# Fitting a nanobody to a Streptomycetaceae iron-sulfur subunit

A surface of strands and loops poses a mixed chemical problem. Its nonpolar side chains reward burial, but any backbone amide or charged group that gets covered gives up water and needs a new partner. Here that surface belongs to the ubiquinol-cytochrome c reductase iron-sulfur subunit from Streptomycetaceae, possibly a single domain of it, and the binder is a 123-residue nanobody.

Target sequence: MAAPGSGDPVYLQQPEEGRYTALSGVCTHSGCTVNPPEDGRFVCPCHNSCFDAATGAVLQGPATKALARFGITRTGDQLHLGTETA

Starting nanobody: QVQLQESGGGLVQAGGSLRVSCAASGRTSSISTTAWFRQAPGKEREFLAAMLRNGLRVYGDSVRGRFTISRDYAKNSVDLQLDGLRPEDTAVYYCAADKGPGVVHLGGNADYWGQGTQVTVSS

Folding the sequences together gives this model.
């Protein structure tokens, strides 16, 4: 059974020690999957939109909307990934 | 290269429990995250839980409180304990692993996948 290409990627980032954020890897311009972060940025390979890896904010168009964020709740050594929050 | 092998699936009555295990072999020291997903026929693949190298456990919202991920050092495996099973939990359960520093992919684009183990819950 091959792994499906379905299921949008969600990147778990740690912008500060002990704090995690979850960002969609779906580019907000055309729906391509952004590359893994490099130098603090996600770069979409389709049209070179760039997003801040910590916040998902647009750094370079053509995308105009930030990457979607998912909720995270931490209880001790556990993280619970919730639904899209923005 | 890493090979993943799931085990522990089977048929269980509603309300019952199963433990599925993901044994890794090959160059396992490169694995940063081991995760469990499931997929029922006609449904999208669903993230269940992940175990990071530092011991942090991440759970998806749909299984909060019912499934527990753990590392079994004696078996060198990452296990998912499935409690309070319902017919809706019937699916193929897959193990996945990712390498690379500092970034966890939770959406299904993992570096390595197992073949899956069937869990069937009868009413």
């Amino acid at each position: 059974m091959a792994a499906p290409g379905s299921g949008d990627p969600v990147y778990l980032q740690q912008p500060e020690e002990g704090r995690y954020t979850a960002l969609s890897g779906v580019c907000t311009h055309s729906g391509c999957t952004v590359n893994p972060p490099e130098d603090g940025r996600f770069v979409c390979p389709c049209h070179n939109s760039c997003f801040d890896a910590a916040t998902g904010a647009v750094l370079q168009g053509p995308a105009t909307k930030a990457l979607a964020r998912f909720g995270i709740t931490r209880t001790g050594d556990q993280l619970h990934l919730g639904t899209e929050t923005a | 290269q890493v090979q993943l092998q799931e085990s522990g699936g089977g048929l269980v009555q509603a309300g019952g429990s199963l433990r599925v295990s993901c044994a890794a072999s090959g160059r396992t020291s490169s694995i940063s995250t081991t995760a469990w997903f499931r997929q029922a026929p006609g449904k999208e693949r669903e993230f269940l839980a992940a175990m990071l190298r530092n011991g942090l456990r991440v759970y998806g919202d749909s299984v909060r409180g019912r499934f527990t991920i753990s590392r079994d050092y004696a078996k060198n495996s990452v296990d998912l304990q499935l409690d309070g099973l319902r017919p809706e939990d019937t699916a193929v359960y897959y193990c996945a692993a990712d390498k690379g520093p500092g970034v966890v992919h939770l959406g299904g684009n993992a570096d390595y996948w197992g073949q899956g183990t069937q869990v069937t819950v009868s009413s």

Every structure and outcome here comes from computer prediction rather than an assay. Numbering is sequential along each chain, not by an antibody scheme. All swaps are in the binder, and each design is built on and compared with the baseline, the best sequence so far. The first baseline is the starting nanobody, which has no reliable placement on the target.

## Design 1: G55Y/G107R

G55Y/G107R is predicted to be deleterious and is dropped. Flexible glycines in CDR2 and CDR3 give way to an aromatic ring and a long cation. Neither sequence docks convincingly, so no contact explains the decline.

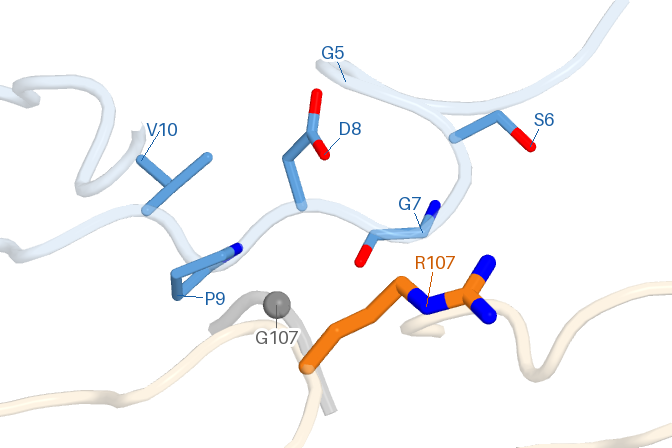
G107R near target G5 through V10, with the old side chain gray, the new one orange and target residues blue. Here and below, any dashes link polar atoms that lie close in one sampled model; the discussion ignores those that don't recur across predictions.

## Design 2: G55P/V58D

G55P/V58D scores below the baseline and is discarded. Proline restricts the CDR2 backbone, and aspartate puts a charge where a nonpolar group was. Either could be costly, but there is no dependable pose to consult.

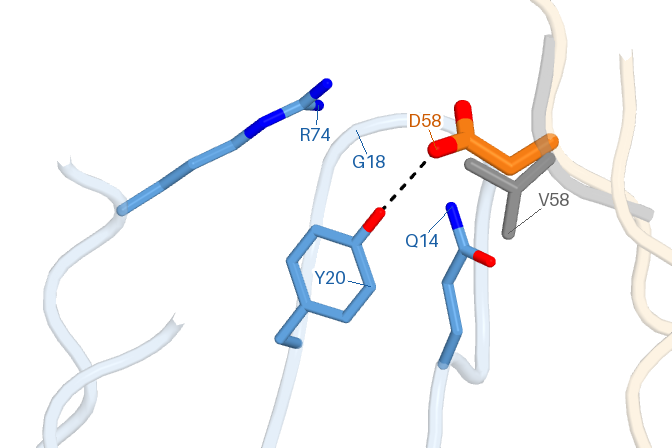
V58D near target Q14, G18, Y20 and R74, with the old binder laid onto the new pose.

## Design 3: L56I/Y59S

L56I/Y59S is predicted to be neutral, leaving the baseline in place. Moving a branch point and removing a ring in CDR2 leaves the placement as uncertain as before.

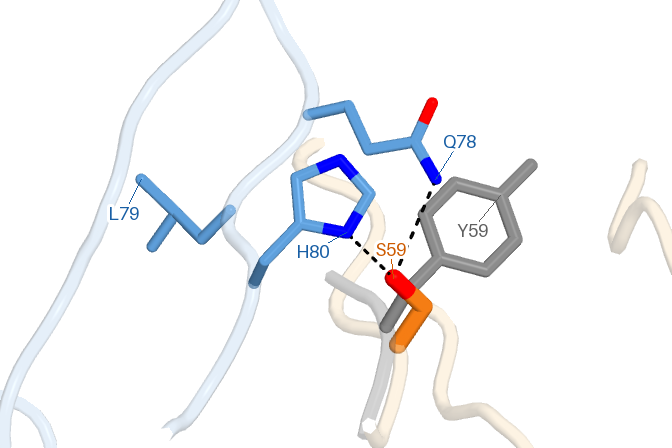
Y59S beside target Q78, L79 and H80.

## Design 4: G55A/R57M

G55A/R57M is predicted to diminish binding and is not kept. CDR2 gains a methyl and loses a charge, still without a trustworthy pose. All three replacements of binder G55 accompany a decline, so glycine's flexibility may matter, although none comes alone.

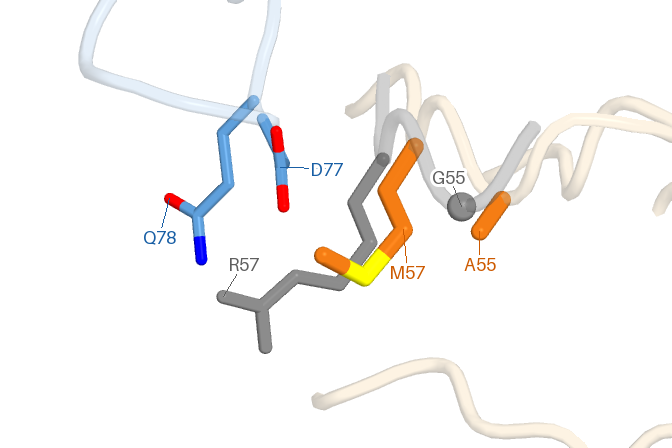
R57M and G55A with target D77 and Q78.

## Design 5: R57S/H105Y

R57S/H105Y is predicted to boost binding and becomes the baseline. A credible pose now appears. In CDR2, S57 forms backbone-to-backbone hydrogen bonds with target D77 and L79, plus a further bond to the D77 backbone. In CDR3, Y105 lies against target P9 and Y11.

A small serine plausibly lets the backbones approach, while tyrosine offers a broad face for proline to stack on. The two swaps share the credit.

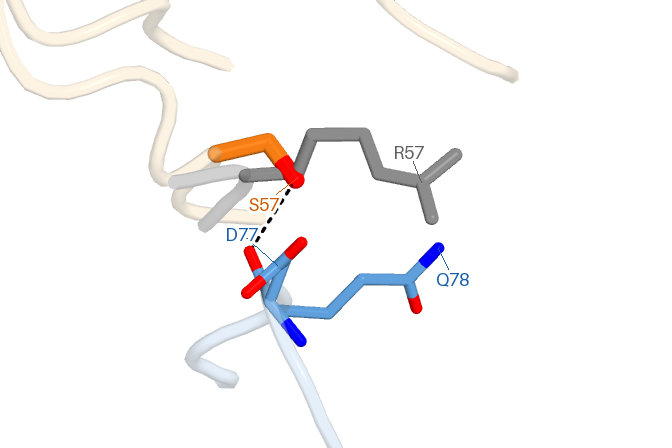
R57S beside target D77 and Q78.

## Design 6: L56T/S57T/V58I/L106H

L56T/S57T/V58I/L106H scores below the baseline and is set aside. The pose becomes unreliable. In the baseline, binder L56 covers target Y20 and D77, V58 meets target L79, and L106 meets target V10. Making both leucines polar could weaken that packing, and the added bulk at 57 and 58 could disturb the backbone pairing.

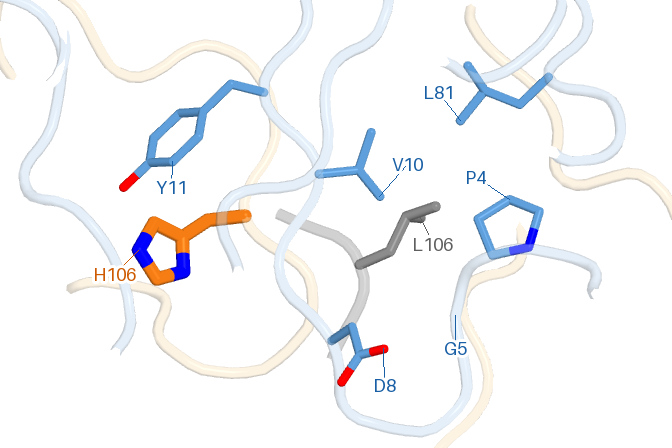
L106H near target P4, G5, D8, V10, Y11 and L81, with the variant laid onto the earlier pose.

## Design 7: Y59T

Y59T is predicted to be deleterious, so tyrosine stays. Binder Y59 rests on target Q78 and H80 while its backbone pairs with target L79 and L81. With threonine, the binder no longer docks reliably. In this baseline, the ring's packing probably helps hold CDR2 in place.

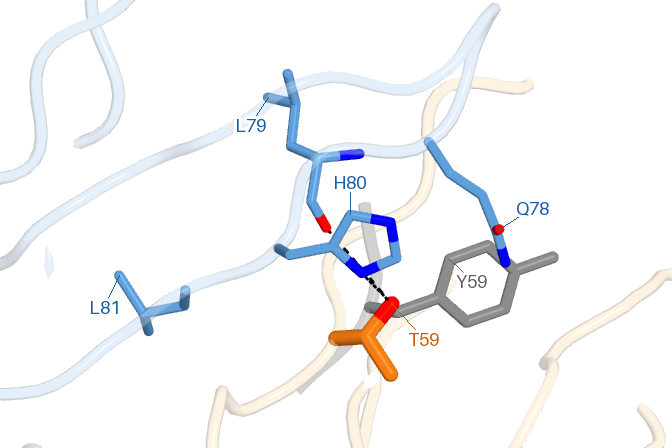
Y59T alongside target Q78, L79, H80 and L81.

## Design 8: L52F/N109K

L52F/N109K scores above the baseline and replaces it. In CDR2, L52 only grazes target L12, whereas the larger F52 reaches target L12, Q13, Q14 and L79. Position 109 in CDR3 just brushes target T33 either way.

Binder F47 also gains packing and a backbone hydrogen bond at target S6, and binder N54 bonds to target Q14. Binder Y59, however, loses its backbone pairing and its contact with target H80. The ring's reach may help, but neither swap is isolated.

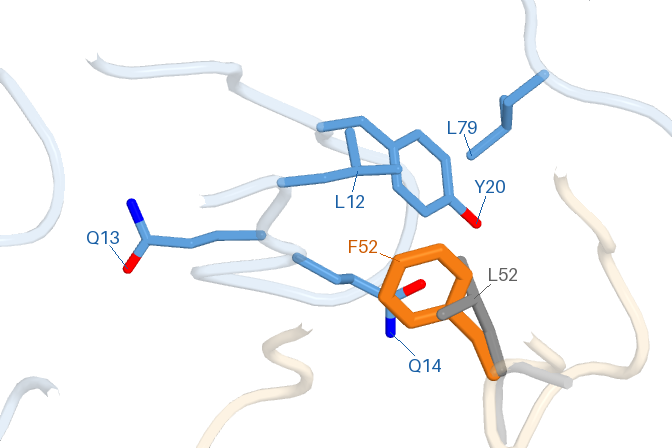
L52F among target L12, Q13, Q14, Y20 and L79, with the old binder laid onto the new pose.

## Design 9: L56I/Y59N

L56I/Y59N is predicted to be beneficial, and both swaps carry forward. I56 touches the same target residues as leucine: Y20, R74, D77 and L79. N59 scarcely reaches target Q78, which tyrosine covered.

Binder N54 picks up target E17 and binder L106 picks up target G5, while binder S57 loses its extra bond to the target D77 backbone. The swapped residues' own contacts don't explain the gain, but tyrosine at 59 is evidently dispensable here.

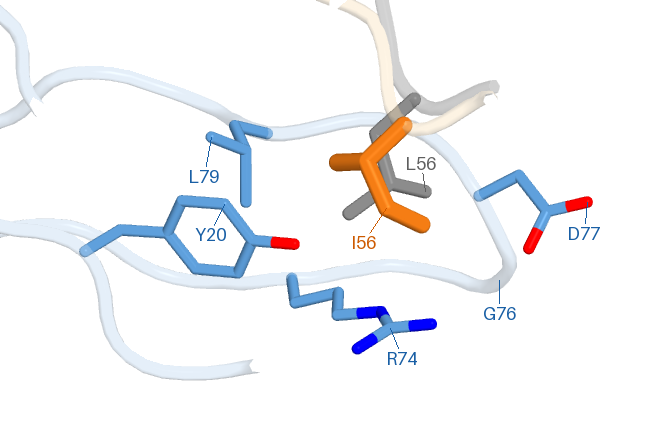
L56I with target Y20, R74, G76, D77 and L79.

## Design 10: I56L/D98L/G100Q/G107K

I56L/D98L/G100Q/G107K is predicted to boost binding and gives a new baseline. The pose shifts. L56 keeps target Y20, D77 and L79 but leaves R74. In CDR3, position 98 has no consistent contact before or after, and Q100 newly reaches target P36. K107 moves its backbone bond from target D8 to G7 and packs against both, a reasonable setting for a cation beside an acid.

The backbone of binder N59 now pairs with target L79 and L81, and that of binder D61 with L81. Binder F47 releases target S6, and binder F52 releases target Q13. More backbone pairing may underlie the gain, but no single swap can claim it.

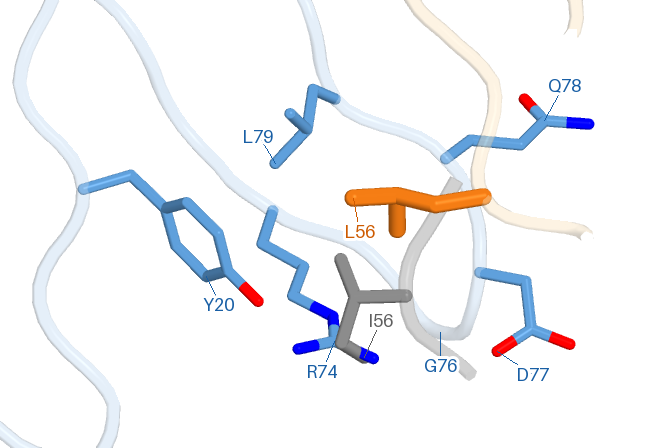
I56L with target Y20, R74, G76, D77, Q78 and L79.

## Design 11: V104I/K109Y

V104I/K109Y scores below the baseline and goes no further. In CDR3, I104 preserves valine's backbone bond to target V10, and Y109, like lysine, only skims the target loop at S6 and G7. Binder D61 loses contact with target G82. The added bulk seems to buy no packing, though the cause of the decline is unclear.

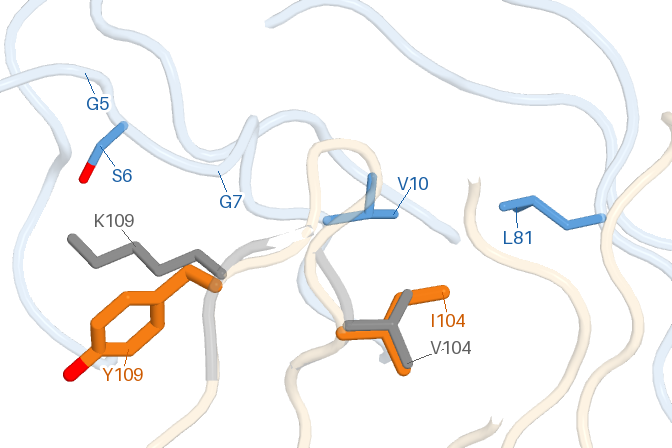
V104I and K109Y near target G5, S6, G7, V10 and L81.

## Design 12: Y105M

Y105M is predicted to be strongly deleterious, and the baseline stands. Tyrosine spans target G7 and P9, while methionine retains only P9. This lone swap suggests that hydrophobicity is not enough: a flexible chain seems a poor substitute for a broad, flat ring against glycine and proline.

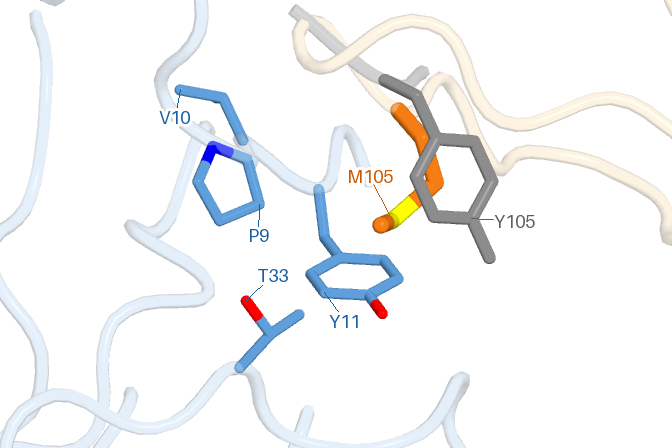
Y105M near target P9, V10, Y11 and T33, with the old binder laid onto the new pose.

## Design 13: N59V/G102M

N59V/G102M scores level with the baseline and is not adopted. V59 trades a hydrogen bond to target Q78 for packing and keeps the backbone pairing with target L79 and L81. In CDR3, M102 keeps glycine's backbone bond to target L12 and adds side-chain contact, while binder R64 engages target H80. Both positions seem tolerant while their backbone bonds survive, although opposing effects could cancel.

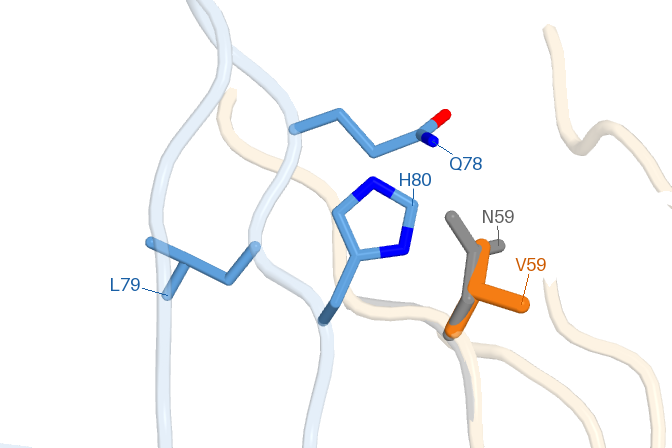
N59V beside target Q78, L79 and H80.

## Design 14: F52L

F52L is predicted to be beneficial and enters the baseline. Since the pose shift, F52 packs only against target L12, which leucine hardly touches. Meanwhile, binder N59 switches a hydrogen bond from target Q78 to the target L79 backbone.

The smaller residue may let CDR2 settle better. A swap accepted in one pose, as in design 8, can be worth reversing in another.

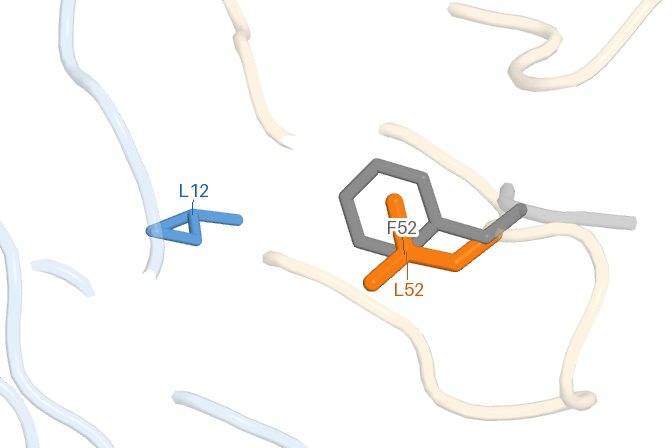
F52L next to target L12.

## Design 15: L56M/S57H/V104F/Y105A

L56M/S57H/V104F/Y105A falls far below the baseline and is dropped. No reliable pose remains. The swaps alter L56's packing residue, enlarge the backbone-paired residues at 57 and 104, and remove the ring covering target G7 and P9. Design 12 makes that ring a likely contributor, but both loops are disturbed at once.

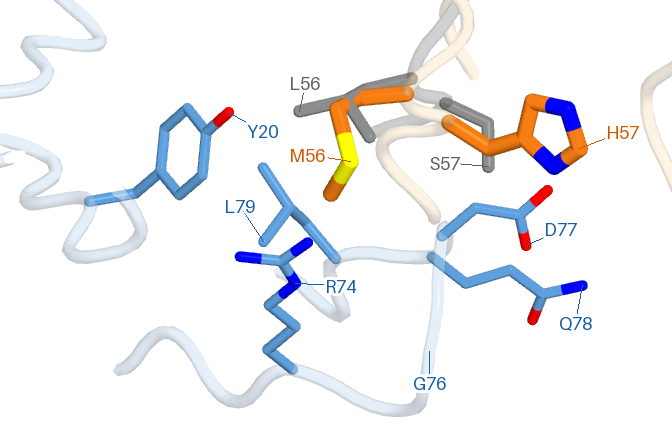
L56M and S57H with target Y20, R74, G76, D77, Q78 and L79.

## Design 16: V104L

V104L is predicted to diminish binding, so valine stays. Leucine keeps the backbone bond to target V10 and adds contact with target L12. However, binder V103 loses target P9, and binder N59's hydrogen bond returns from the target L79 backbone to Q78. The larger side chain probably nudges its neighbors out of position, consistent with the declines involving isoleucine and phenylalanine here.

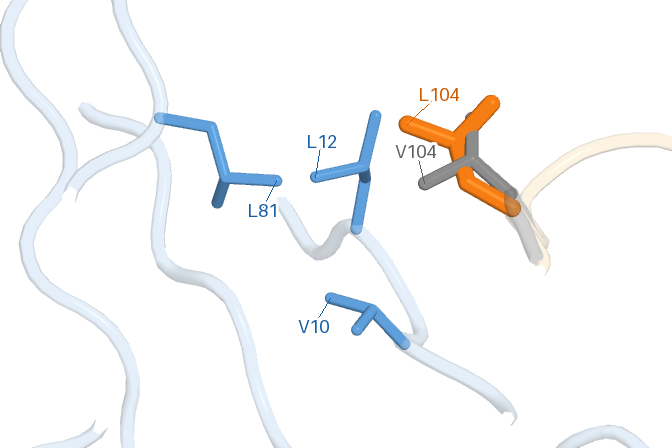
V104L among target V10, L12 and L81.

## Design 17: Y105H/K107H

Y105H/K107H is predicted to be highly deleterious and is discarded. H105 still touches target G7 and P9. H107 retains lysine's contacts and adds a hydrogen bond to target D8. The contacts therefore don't explain the drop. Histidine's smaller, more polar ring at 105, or its mostly neutral state at 107, might.

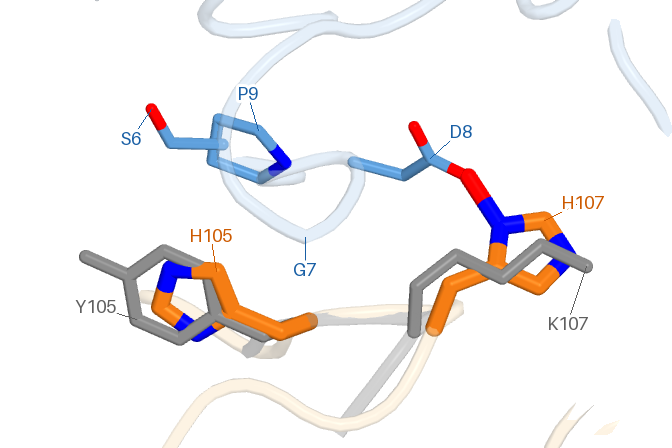
K107H and Y105H along target S6, G7, D8 and P9.

## Design 18: V58R/Y105K

V58R/Y105K scores far below the baseline and is not kept. The binder loses its dependable placement. In the baseline, binder V58 sits against target L12 and binder Y105 covers target G7 and P9. Both become long cations, which are probably costly to strip of water against these uncharged surfaces.

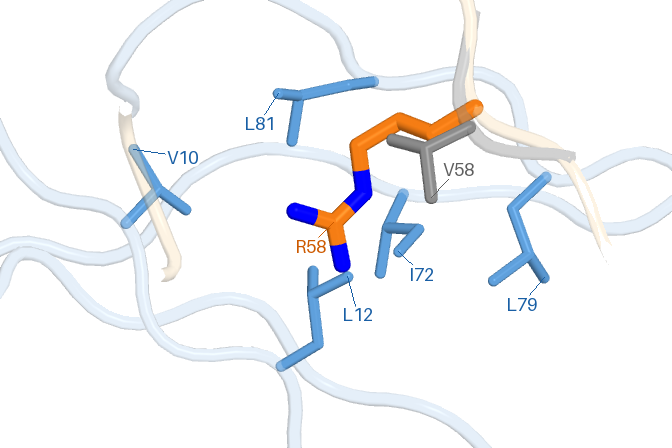
V58R near target V10, L12, I72, L79 and L81, with the variant laid onto the earlier pose.

## What this target wants

Design 14 is the best overall, scoring far above the start with a confidently predicted interface. It carries R57S/Y59N/D98L/G100Q/H105Y/G107K/N109K.

Final nanobody: QVQLQESGGGLVQAGGSLRVSCAASGRTSSISTTAWFRQAPGKEREFLAAMLRNGLSVNGDSVRGRFTISRDYAKNSVDLQLDGLRPEDTAVYYCAALKQPGVVYLKGKADYWGQGTQVTVSS

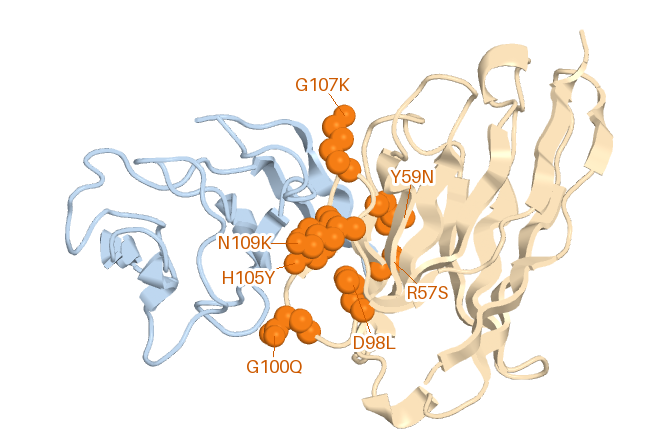
The final complex, with the target pale blue, the binder pale orange and side chains that differ from the start as orange spheres.

The predictions favor backbone pairing along two stretches of the target. In CDR2, binder S57 and N59 pair with target D77, L79 and L81. A small residue appears to suit 57, while the preference at 59 depends on context, with asparagine or valine workable in the later pose. Nonpolar L56 covers target Y20, D77 and L79, and V58 meets target L12.

In CDR3, binder G102, V104, L106 and K107 bond to the backbone of target L12, V10, D8 and G7. Binder V103 packs against target P9 and Y11, L106 against target V10 and F70, and Q100 against target P36. The clearest predicted preferences, each backed by a lone swap, are tyrosine's broad ring at binder 105, compact valine at 104, and leucine over phenylalanine at 52.

The predictions disfavor replacing Y105 or enlarging 104. On weaker evidence from combined swaps, they also disfavor charge at 58, polar residues at 56 and 106, and replacing G55. Extra contacts seem to help only when the backbone pairing and neighboring packing stay intact.